Design review of a nanobody against a DUF3006 domain-containing protein

An exposed tyrosine stood out from the strands that formed the binding site on this target, a DUF3006 domain-containing protein from Gammaproteobacteria. All structures and binding effects described here were predicted by computation, and none was measured.

Target sequence: MKFDMSIDDNYASFIDKESGEAVFVESFDNVDFEVRIGTVTDSQEAGIIRAKTSDELNTKLEEVFRKFKGK

Starting nanobody: QVQLVESGGGLVQAGGSLRLSCAASGSISSAKLLGWYRQAPGKQRELVAVIYSNGKILYADSVEGRSTISSDNAKNTVYLQLSSLKPEDTAVYYCNAVLRSPSSGRRFAHYWGQGTQVTVSS

Backbone model:
Amino acid sequence: MKFDMSIDDNYASFIDKESGEAVFVESFDNVDFEVRIGTVTDSQEAGIIRAKTSDELNTKLEEVFRKFKGK
Amino acid sequence: QVQLVESGGGLVQAGGSLRLSCAASGSISSAKLLGWYRQAPGKQRELVAVIYSNGKILYADSVEGRSTISSDNAKNTVYLQLSSLKPEDTAVYYCNAVLRSPSSGRRFAHYWGQGTQVTVSS
């Protein structure tokens, strides 16, 4: 799954079309990004990412997703 | 607050077509995600198609080339055109919209309709 969220967006979703896995990201202040992982109907909190650039945000999203899947 | 109501389902022969509609009680022009999902008996709800806020569209592999999702923001309606229908497409089809919550104002919520049954006979 590839993550390409802009630091200026306050919402993003990433859905795998084969598995139905979904990652949802929401931010009120565009500094702290709340992450949920699961499916569109059954997701759970996966952490909060602090980021100041899009590259940092997407790198941290990859890490959070990888850790979630390794559980 | 926003309510979604699906329509257009029914019984259809394999190879046939249906157009599903999803009427929203409020504006969908600012939606972050508009989509269709389906659930067959004994299965989990699965992706059919979504429109992202930037206009990008994603189709599930099982319906790619046989489906078209669209929206009409002036009518607050989302459509799903299904063609070349197969018995495997039998399911309840659900509309989904991601909109800003009407409570505290900054969070996004998923809104779901009650579903419309599509039954494809062989």
């Amino acid at each position: 799954m590839k993550f390409d969220m802009s630091i200026d967006d306050n919402y993003a979703s990433f859905i795998d079309k084969e598995s139905g896995e979904a990652v949802f990201v929401e931010s009120f202040d565009n500094v702290d990004f709340e992450v949920r992982i699961g499916t569109v109907t059954d997701s759970q909190e996966a952490g909060i990412i602090r980021a100041k650039t899009s590259d940092e945000l997407n790198t941290k999203l990859e890490e959070v997703f990888r850790k979630f899947k390794g559980k | 607050q926003v309510q979604l109501v699906e329509s257009g389902g029914g019984l259809v022969q394999a190879g046939g077509s249906l157009r599903l509609s999803c009427a929203a009680s409020g504006s969908i022009s600012s939606a972050k995600l508009l989509g269709w999902y389906r659930q067959a008996p004994g299965k989990q709800r699965e992706l059919v198609a979504v429109i992202y806020s930037n206009g990008k569209i994603l189709y599930a592999d099982s319906v790619e080339g046989r489906s078209t999702i669209s929206s009409d923001n002036a009518k607050n309606t989302v459509y799903l055109q299904l063609s070349s229908l197969k018995p495997e497409d039998t399911a309840v089809y659900y509309c989904n919209a991601v909109l800003r919550s009407p409570s505290s104002g900054r969070r996004f919520a998923h809104y779901w309709g009650q579903g419309t049954q599509v039954t494809v006979s062989s």

Numbering runs sequentially along each chain, not by an antibody scheme, and residues belong to the binder unless marked as the target's. In the starting model, the tyrosine, target Y11, lay against binder K32, V98 and F108. CDR2 covered target S13, I15 and K17, while CDR3 also reached target N10, F24, E26, F28 and E34. Framework residues met target K17, V40 and T41. A script chose the swaps, and each mutant was compared with its parent, the best design up to that point.

Mutant 1. Y52→T and L58→Y changed CDR2, where Y52 had rested on target S13 and L58 on target I15 and K17. Benchmarked against the parent, the mutant ranked lower for predicted binding and was dropped. It could not be placed reliably on the target. Removing the ring at 52 or crowding the pocket around 58 may have been responsible.

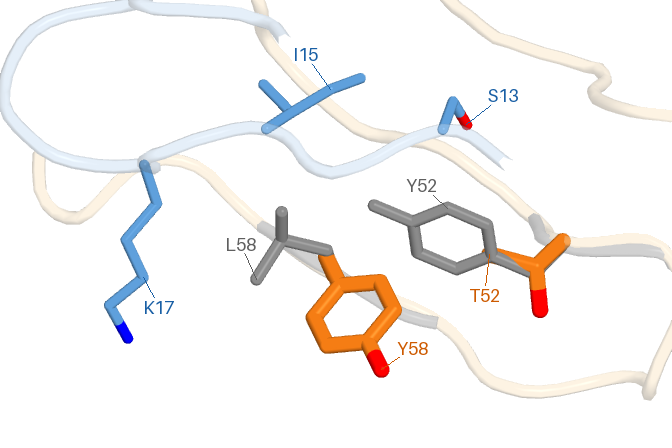
Y52→T and L58→Y are laid onto the parent's pose, with old side chains in gray, new ones in orange and target S13, I15 and K17 in blue. Here and below, any dashes link polar atoms that lie close in one sampled model; the text follows the consensus of the predictions, so the two can differ.

Mutant 2. Y52→W enlarged the CDR2 ring that lay against target S13. With this swap, the binder was predicted to grip more tightly than the parent, and it became the new parent. W52 formed hydrogen bonds to the side chain and backbone of target S13 and leaned on target I15. The indole probably suited this strand by offering an NH for the serine and a broad face for the isoleucine.

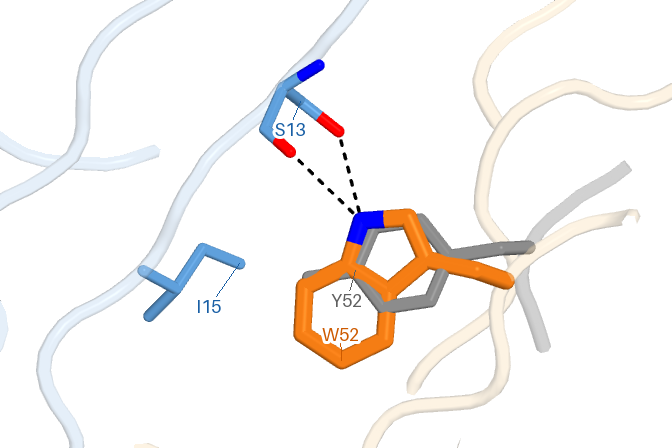
Y52→W is shown with target S13 and I15.

Mutant 3. W52→G removed the side chain that met target S13 and I15, and R106→V replaced a CDR3 arginine that had started out against target F28. Their computed effect was to weaken binding greatly, so the parent stayed. No dependable pose emerged. Losing the indole was a plausible cause, although the valine's share could not be separated.

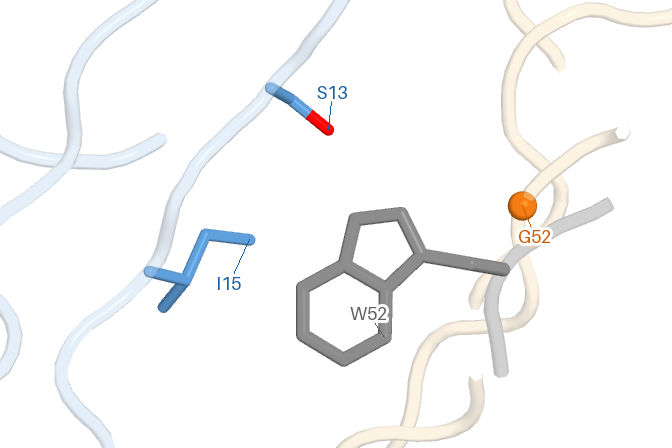
W52→G is shown beside target S13 and I15.

Mutant 4. L33→E put an acid in CDR1, in place of a leucine that had only grazed target S13 and I15. Set against the parent, this mutant ranked far lower for predicted binding and was discarded. Its position on the target was uncertain, leaving no contacts to explain the loss.

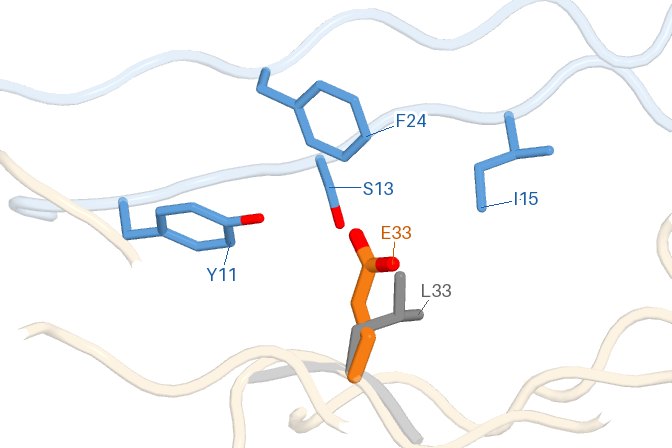
L33→E is laid onto the parent's pose near target Y11, S13, I15 and F24.

Mutant 5. L33→I reshaped the same leucine, and F108→W enlarged a CDR3 residue that had nestled against target N10, Y11 and E26, with a backbone hydrogen bond to the last. Once both were made, the binder was expected to hold far more loosely, and neither was kept. The complex could not be modelled with confidence. Tryptophan may have been too bulky at 108, though the branching at 33 could also have mattered.

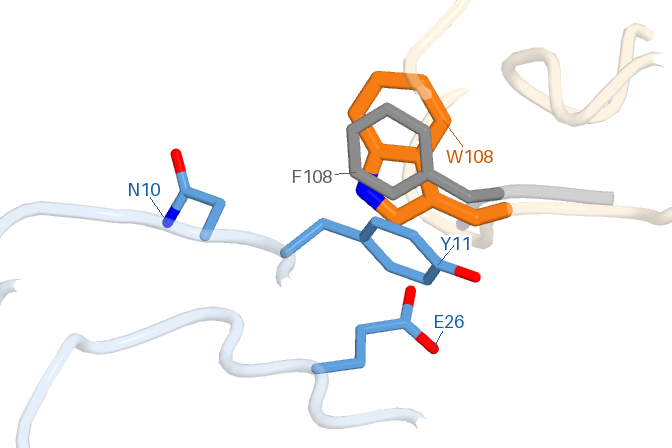
F108→W is shown among target N10, Y11 and E26.

Mutant 6. R100→G removed a CDR3 side chain that had no lasting contact with the target. The swap weakened predicted binding, and the parent stood. G100 also stayed clear of the target. Elsewhere, L47 gained contact with target K17, but F108 lost both its packing and its backbone hydrogen bond with target E26. The effect was probably indirect, through a shift of the loop in this parent.

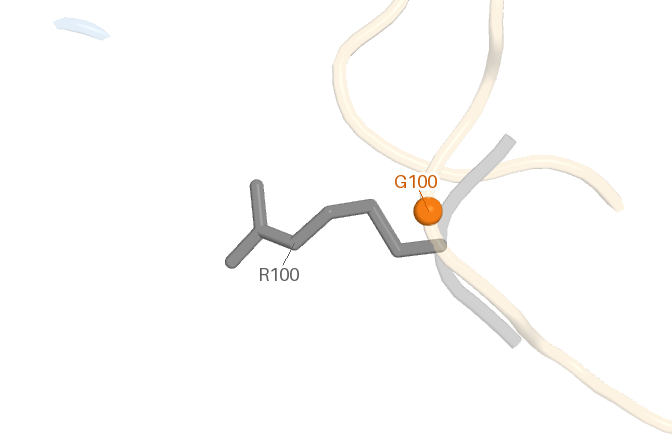
R100→G is shown with no target residue near enough to draw.

Mutant 7. L33→E was paired with G105→I in CDR3. L33 had brushed target S13 and I15, while G105 had made no steady contact. Compared with the parent, the mutant ranked higher for predicted binding, and both swaps were carried forward. E33 hydrogen-bonded to target Y11 and S13, and I105 settled against target F28, although V50 left target I15 and W52 lost its bond to the target S13 backbone. Since L33→E alone had fared badly, the isoleucine may have favored a seating in which the carboxylate could reach the hydroxyls. G105→I was not tested alone.

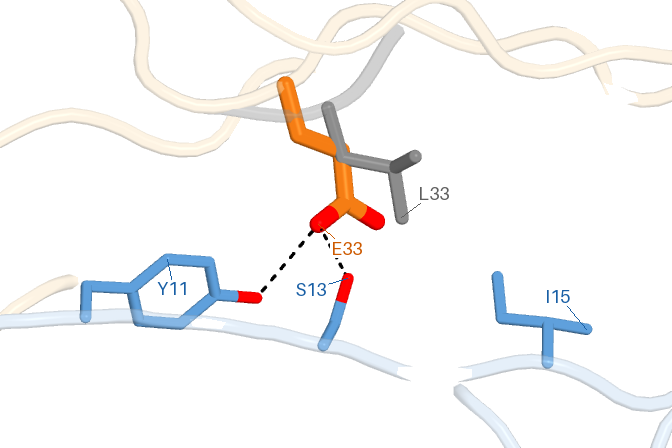
L33→E is shown with target Y11, S13 and I15.

Mutant 8. Y59→T in CDR2 and R100→G in CDR3 shortened residues that had just reached target K17 and N10, respectively. With both made, the modelled grip was tighter, and this mutant became the parent. T59 still skimmed target K17, and G100 made no steady contact. K32 gained a hydrogen bond to target N10, which R107 now also touched, and R106 approached the like-charged target R36. E64 lost its salt bridge to target K17, R106 its packing with target F28, and F108 its packing with target E26. R100→G had hurt earlier, so the gain presumably depended on T59 or on the changed parent.

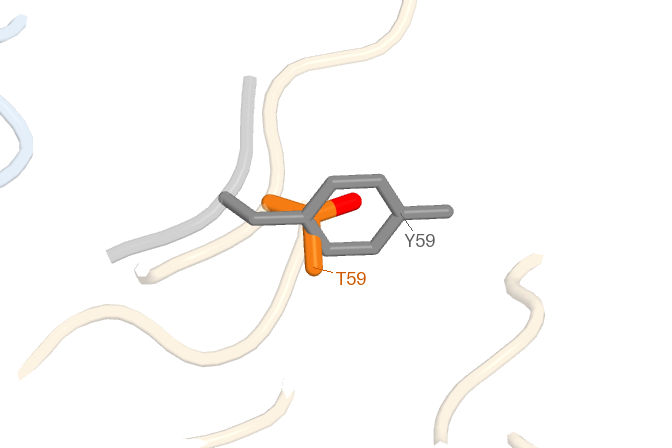
Y59→T is shown with no target residue close enough to draw.

Mutant 9. L58→W and T59→M added bulk to CDR2, where L58 had sat against target I15 and K17 and T59 had grazed that lysine. Together they sharply weakened computed binding and were dropped. No trustworthy pose was found. Both mutants with an aromatic residue at 58 had lost ground, suggesting limited room there, but each carried another swap.

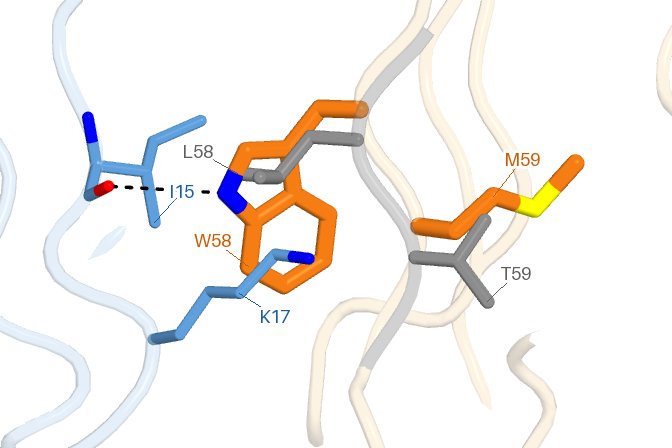
L58→W and T59→M are shown beside target I15 and K17.

Mutant 10. I105→G removed a side chain now in light contact with target F28 and E34. F108→Y added a hydroxyl to the ring lying on target N10 and Y11, at a residue whose backbone bonded to target E26. Measured up against the parent, the mutant ranked far lower in the predictions and was set aside. Its placement was unreliable. It recreated the E33 and G105 pairing of mutant 4, so the tyrosine need not have been at fault.

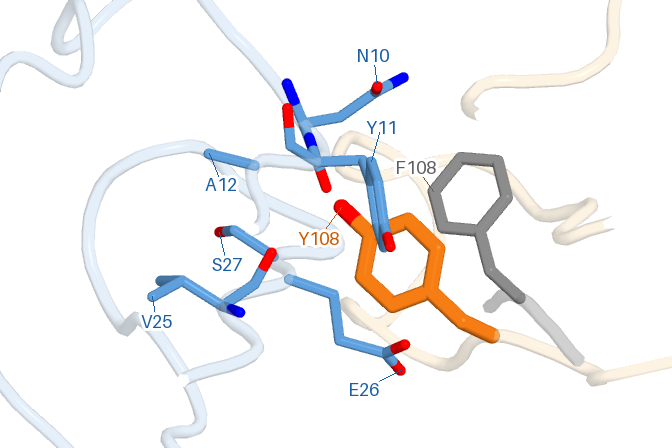
F108→Y is laid onto the parent's pose among target N10, Y11, A12, V25, E26 and S27.

Mutant 11. E33→K reversed the charge that bonded to target Y11 and S13. R107→Q replaced a CDR3 arginine that had touched target N10 and F28 and hydrogen-bonded to target E26 and S27. After these swaps, the binder was predicted to grip far more loosely, and the parent remained. There was no credible pose to inspect. Lysine cannot accept hydrogen bonds as glutamate does, which offered one explanation; the lost arginine offered another.

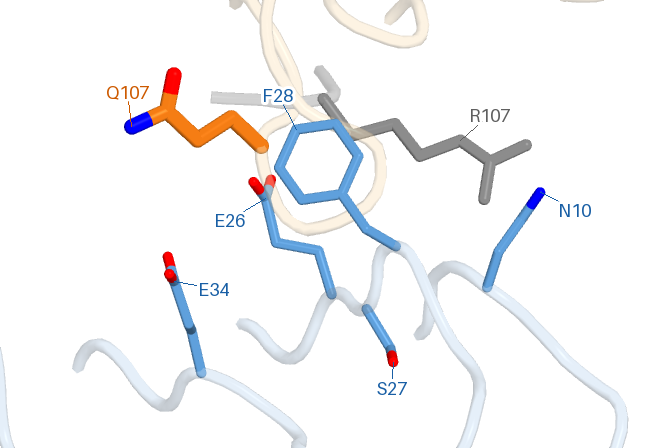
R107→Q is laid onto the parent's pose near target N10, E26, S27, F28 and E34.

Mutant 12. T59→N changed a marginal neighbor of target K17, and F108→Q replaced the ring on target N10 and Y11 with an amide. Their effect was to weaken modelled binding, so neither was retained. N59 stayed marginal, while Q108 kept the backbone bond to target E26 and lay against target Y11 and E26. D61 gained contacts with target K17 and E18, and R106 bonded to the target F28 backbone. However, K32 and residue 108 let go of target N10, L47 of target K17, and L58 of target I15. The phenyl ring may have helped seat the wider interface.

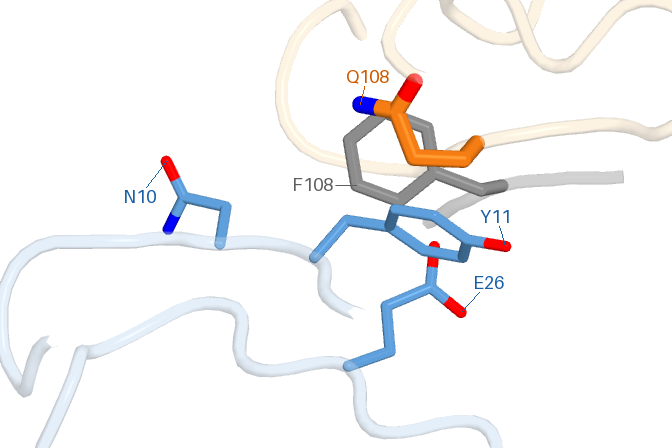
F108→Q is shown with target N10, Y11 and E26.

Mutant 13. R107→K kept the positive charge of a residue that had rested on target N10 and F28, bonded through its backbone to target E26, and bonded to the target S27 backbone. Benchmarked against the parent, it ranked about equally for predicted binding and was not adopted. K107 retained the packing without those hydrogen bonds, and L47 slipped off target K17. A long, positive side chain apparently mattered more here than the bonds did.

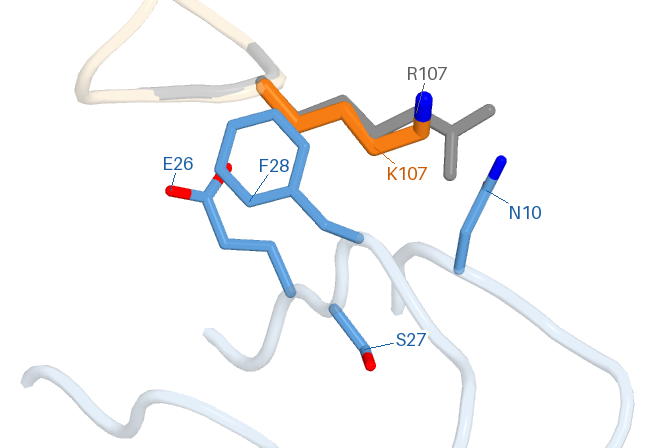
R107→K is shown among target N10, E26, S27 and F28.

Mutant 14. W52→Y restored tyrosine where the indole had hydrogen-bonded to target S13. R106→K replaced an arginine that formed a salt bridge with target E26 and lay against target R36. With both in place, the expected hold was far looser, and the parent was kept. Y52 scarcely reached target S13. K106 preserved the salt bridge and stayed near the charge of target R36, but no longer packed against it. E33 traded its hydrogen bond to target Y11 for simple contact, and L47 and L58 lost target K17 and I15, respectively. New bonds from H110 to target Y11 and the T59 backbone to target K17 seemingly did not compensate.

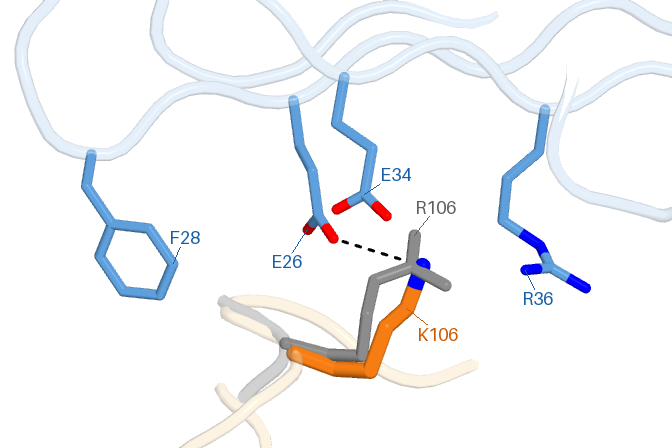
R106→K is shown with target E26, F28, E34 and R36.

Mutant 15. W52→S put a small hydroxyl side chain in place of the indole bonded to target S13. What this did to predicted binding was weaken it, so W52 stayed. S52 made no steady contact, and the changes at E33, L47, L58, T59 and H110 matched those in mutant 14. That repetition suggested that the tryptophan also held its neighbors in position on the target.

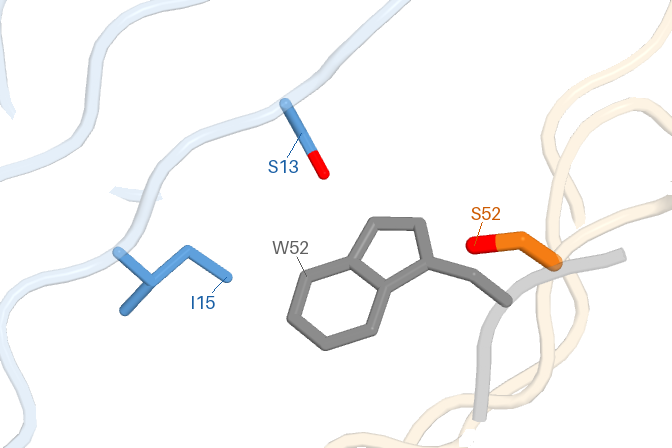
W52→S is shown beside target S13 and I15.

Mutant 16. R107→N and F108→Q placed amides at adjacent CDR3 positions. R107 had engaged target N10, E26, S27 and F28, and F108 target N10, Y11 and E26. Relative to the parent, the mutant ranked far lower for computed binding and was rejected. Q108 behaved as in mutant 12, but N107 only grazed target E26. L47 left target K17, and R106 moved away from the charge of target R36. Asparagine was probably too short to span target N10 and F28, compounding the loss of the ring.

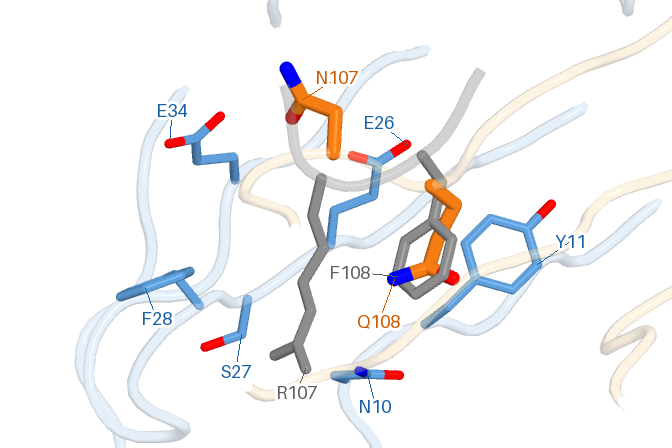
R107→N and F108→Q are shown among target N10, Y11, E26, S27, F28 and E34.

Mutant 17. I105→F put a ring where isoleucine had lightly touched target F28 and E34. Once it was made, the binder was predicted to grip about as tightly as the parent, which was retained. F105 made the same glancing contacts, suggesting that this edge position had room for either hydrophobic side chain.

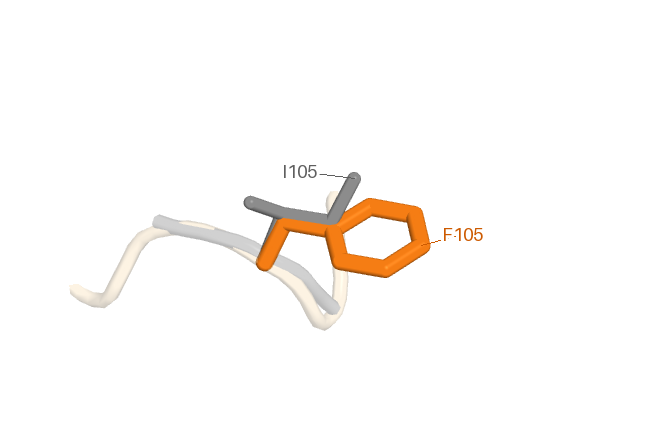
I105→F is shown with no target residue within drawing range.

The best design overall was mutant 8, carrying L33→E, Y52→W, Y59→T, R100→G and G105→I. It ranked far above the starting nanobody for predicted binding, and its interface was modelled with confidence.

Final nanobody: QVQLVESGGGLVQAGGSLRLSCAASGSISSAKELGWYRQAPGKQRELVAVIWSNGKILTADSVEGRSTISSDNAKNTVYLQLSSLKPEDTAVYYCNAVLGSPSSIRRFAHYWGQGTQVTVSS

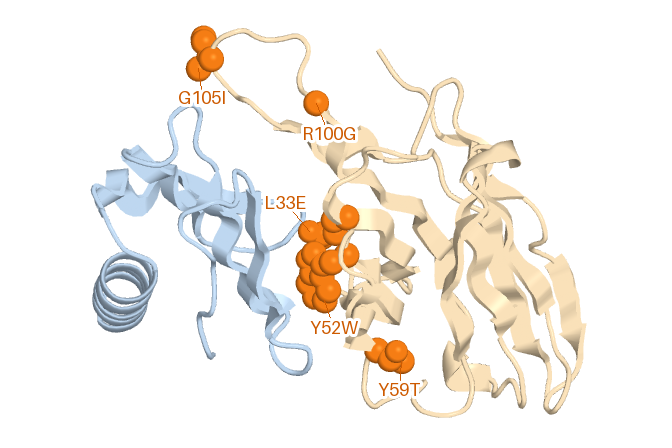
The whole final complex is shown with the target in pale blue, the binder in pale orange and the side chains that differ from the start as orange spheres.

On the strands of this target, the predictions favored hydrogen-bonding partners for target Y11 and S13, surrounded by close packing. Tryptophan at 52 had the clearest support, from single swaps. Glutamate at 33 did well only alongside a hydrophobic residue at 105, either isoleucine or phenylalanine. In CDR3, the favored arrangement had phenylalanine at 108 on target N10 and Y11, arginine or lysine at 107 across target N10 and F28, and arginine at 106 beside target E26. Leucine was favored at 58, although positions 58, 106 and 108 were only ever changed together with another position.

The rest of the modelled interface was never varied: K32 and V98 on target Y11, H110 on target F24, L47 and D61 on target K17, and Y37, R45 and W112 around target V40 and T41. The predictions argued against small residues at 52 and against E33 with glycine at 105. More tentatively, they disfavored lysine at 33, aromatic bulk at 58, amides at 107 and replacing F108. They also favored judging swaps in combination, since L33→E and R100→G each lost alone yet both belonged to the best design.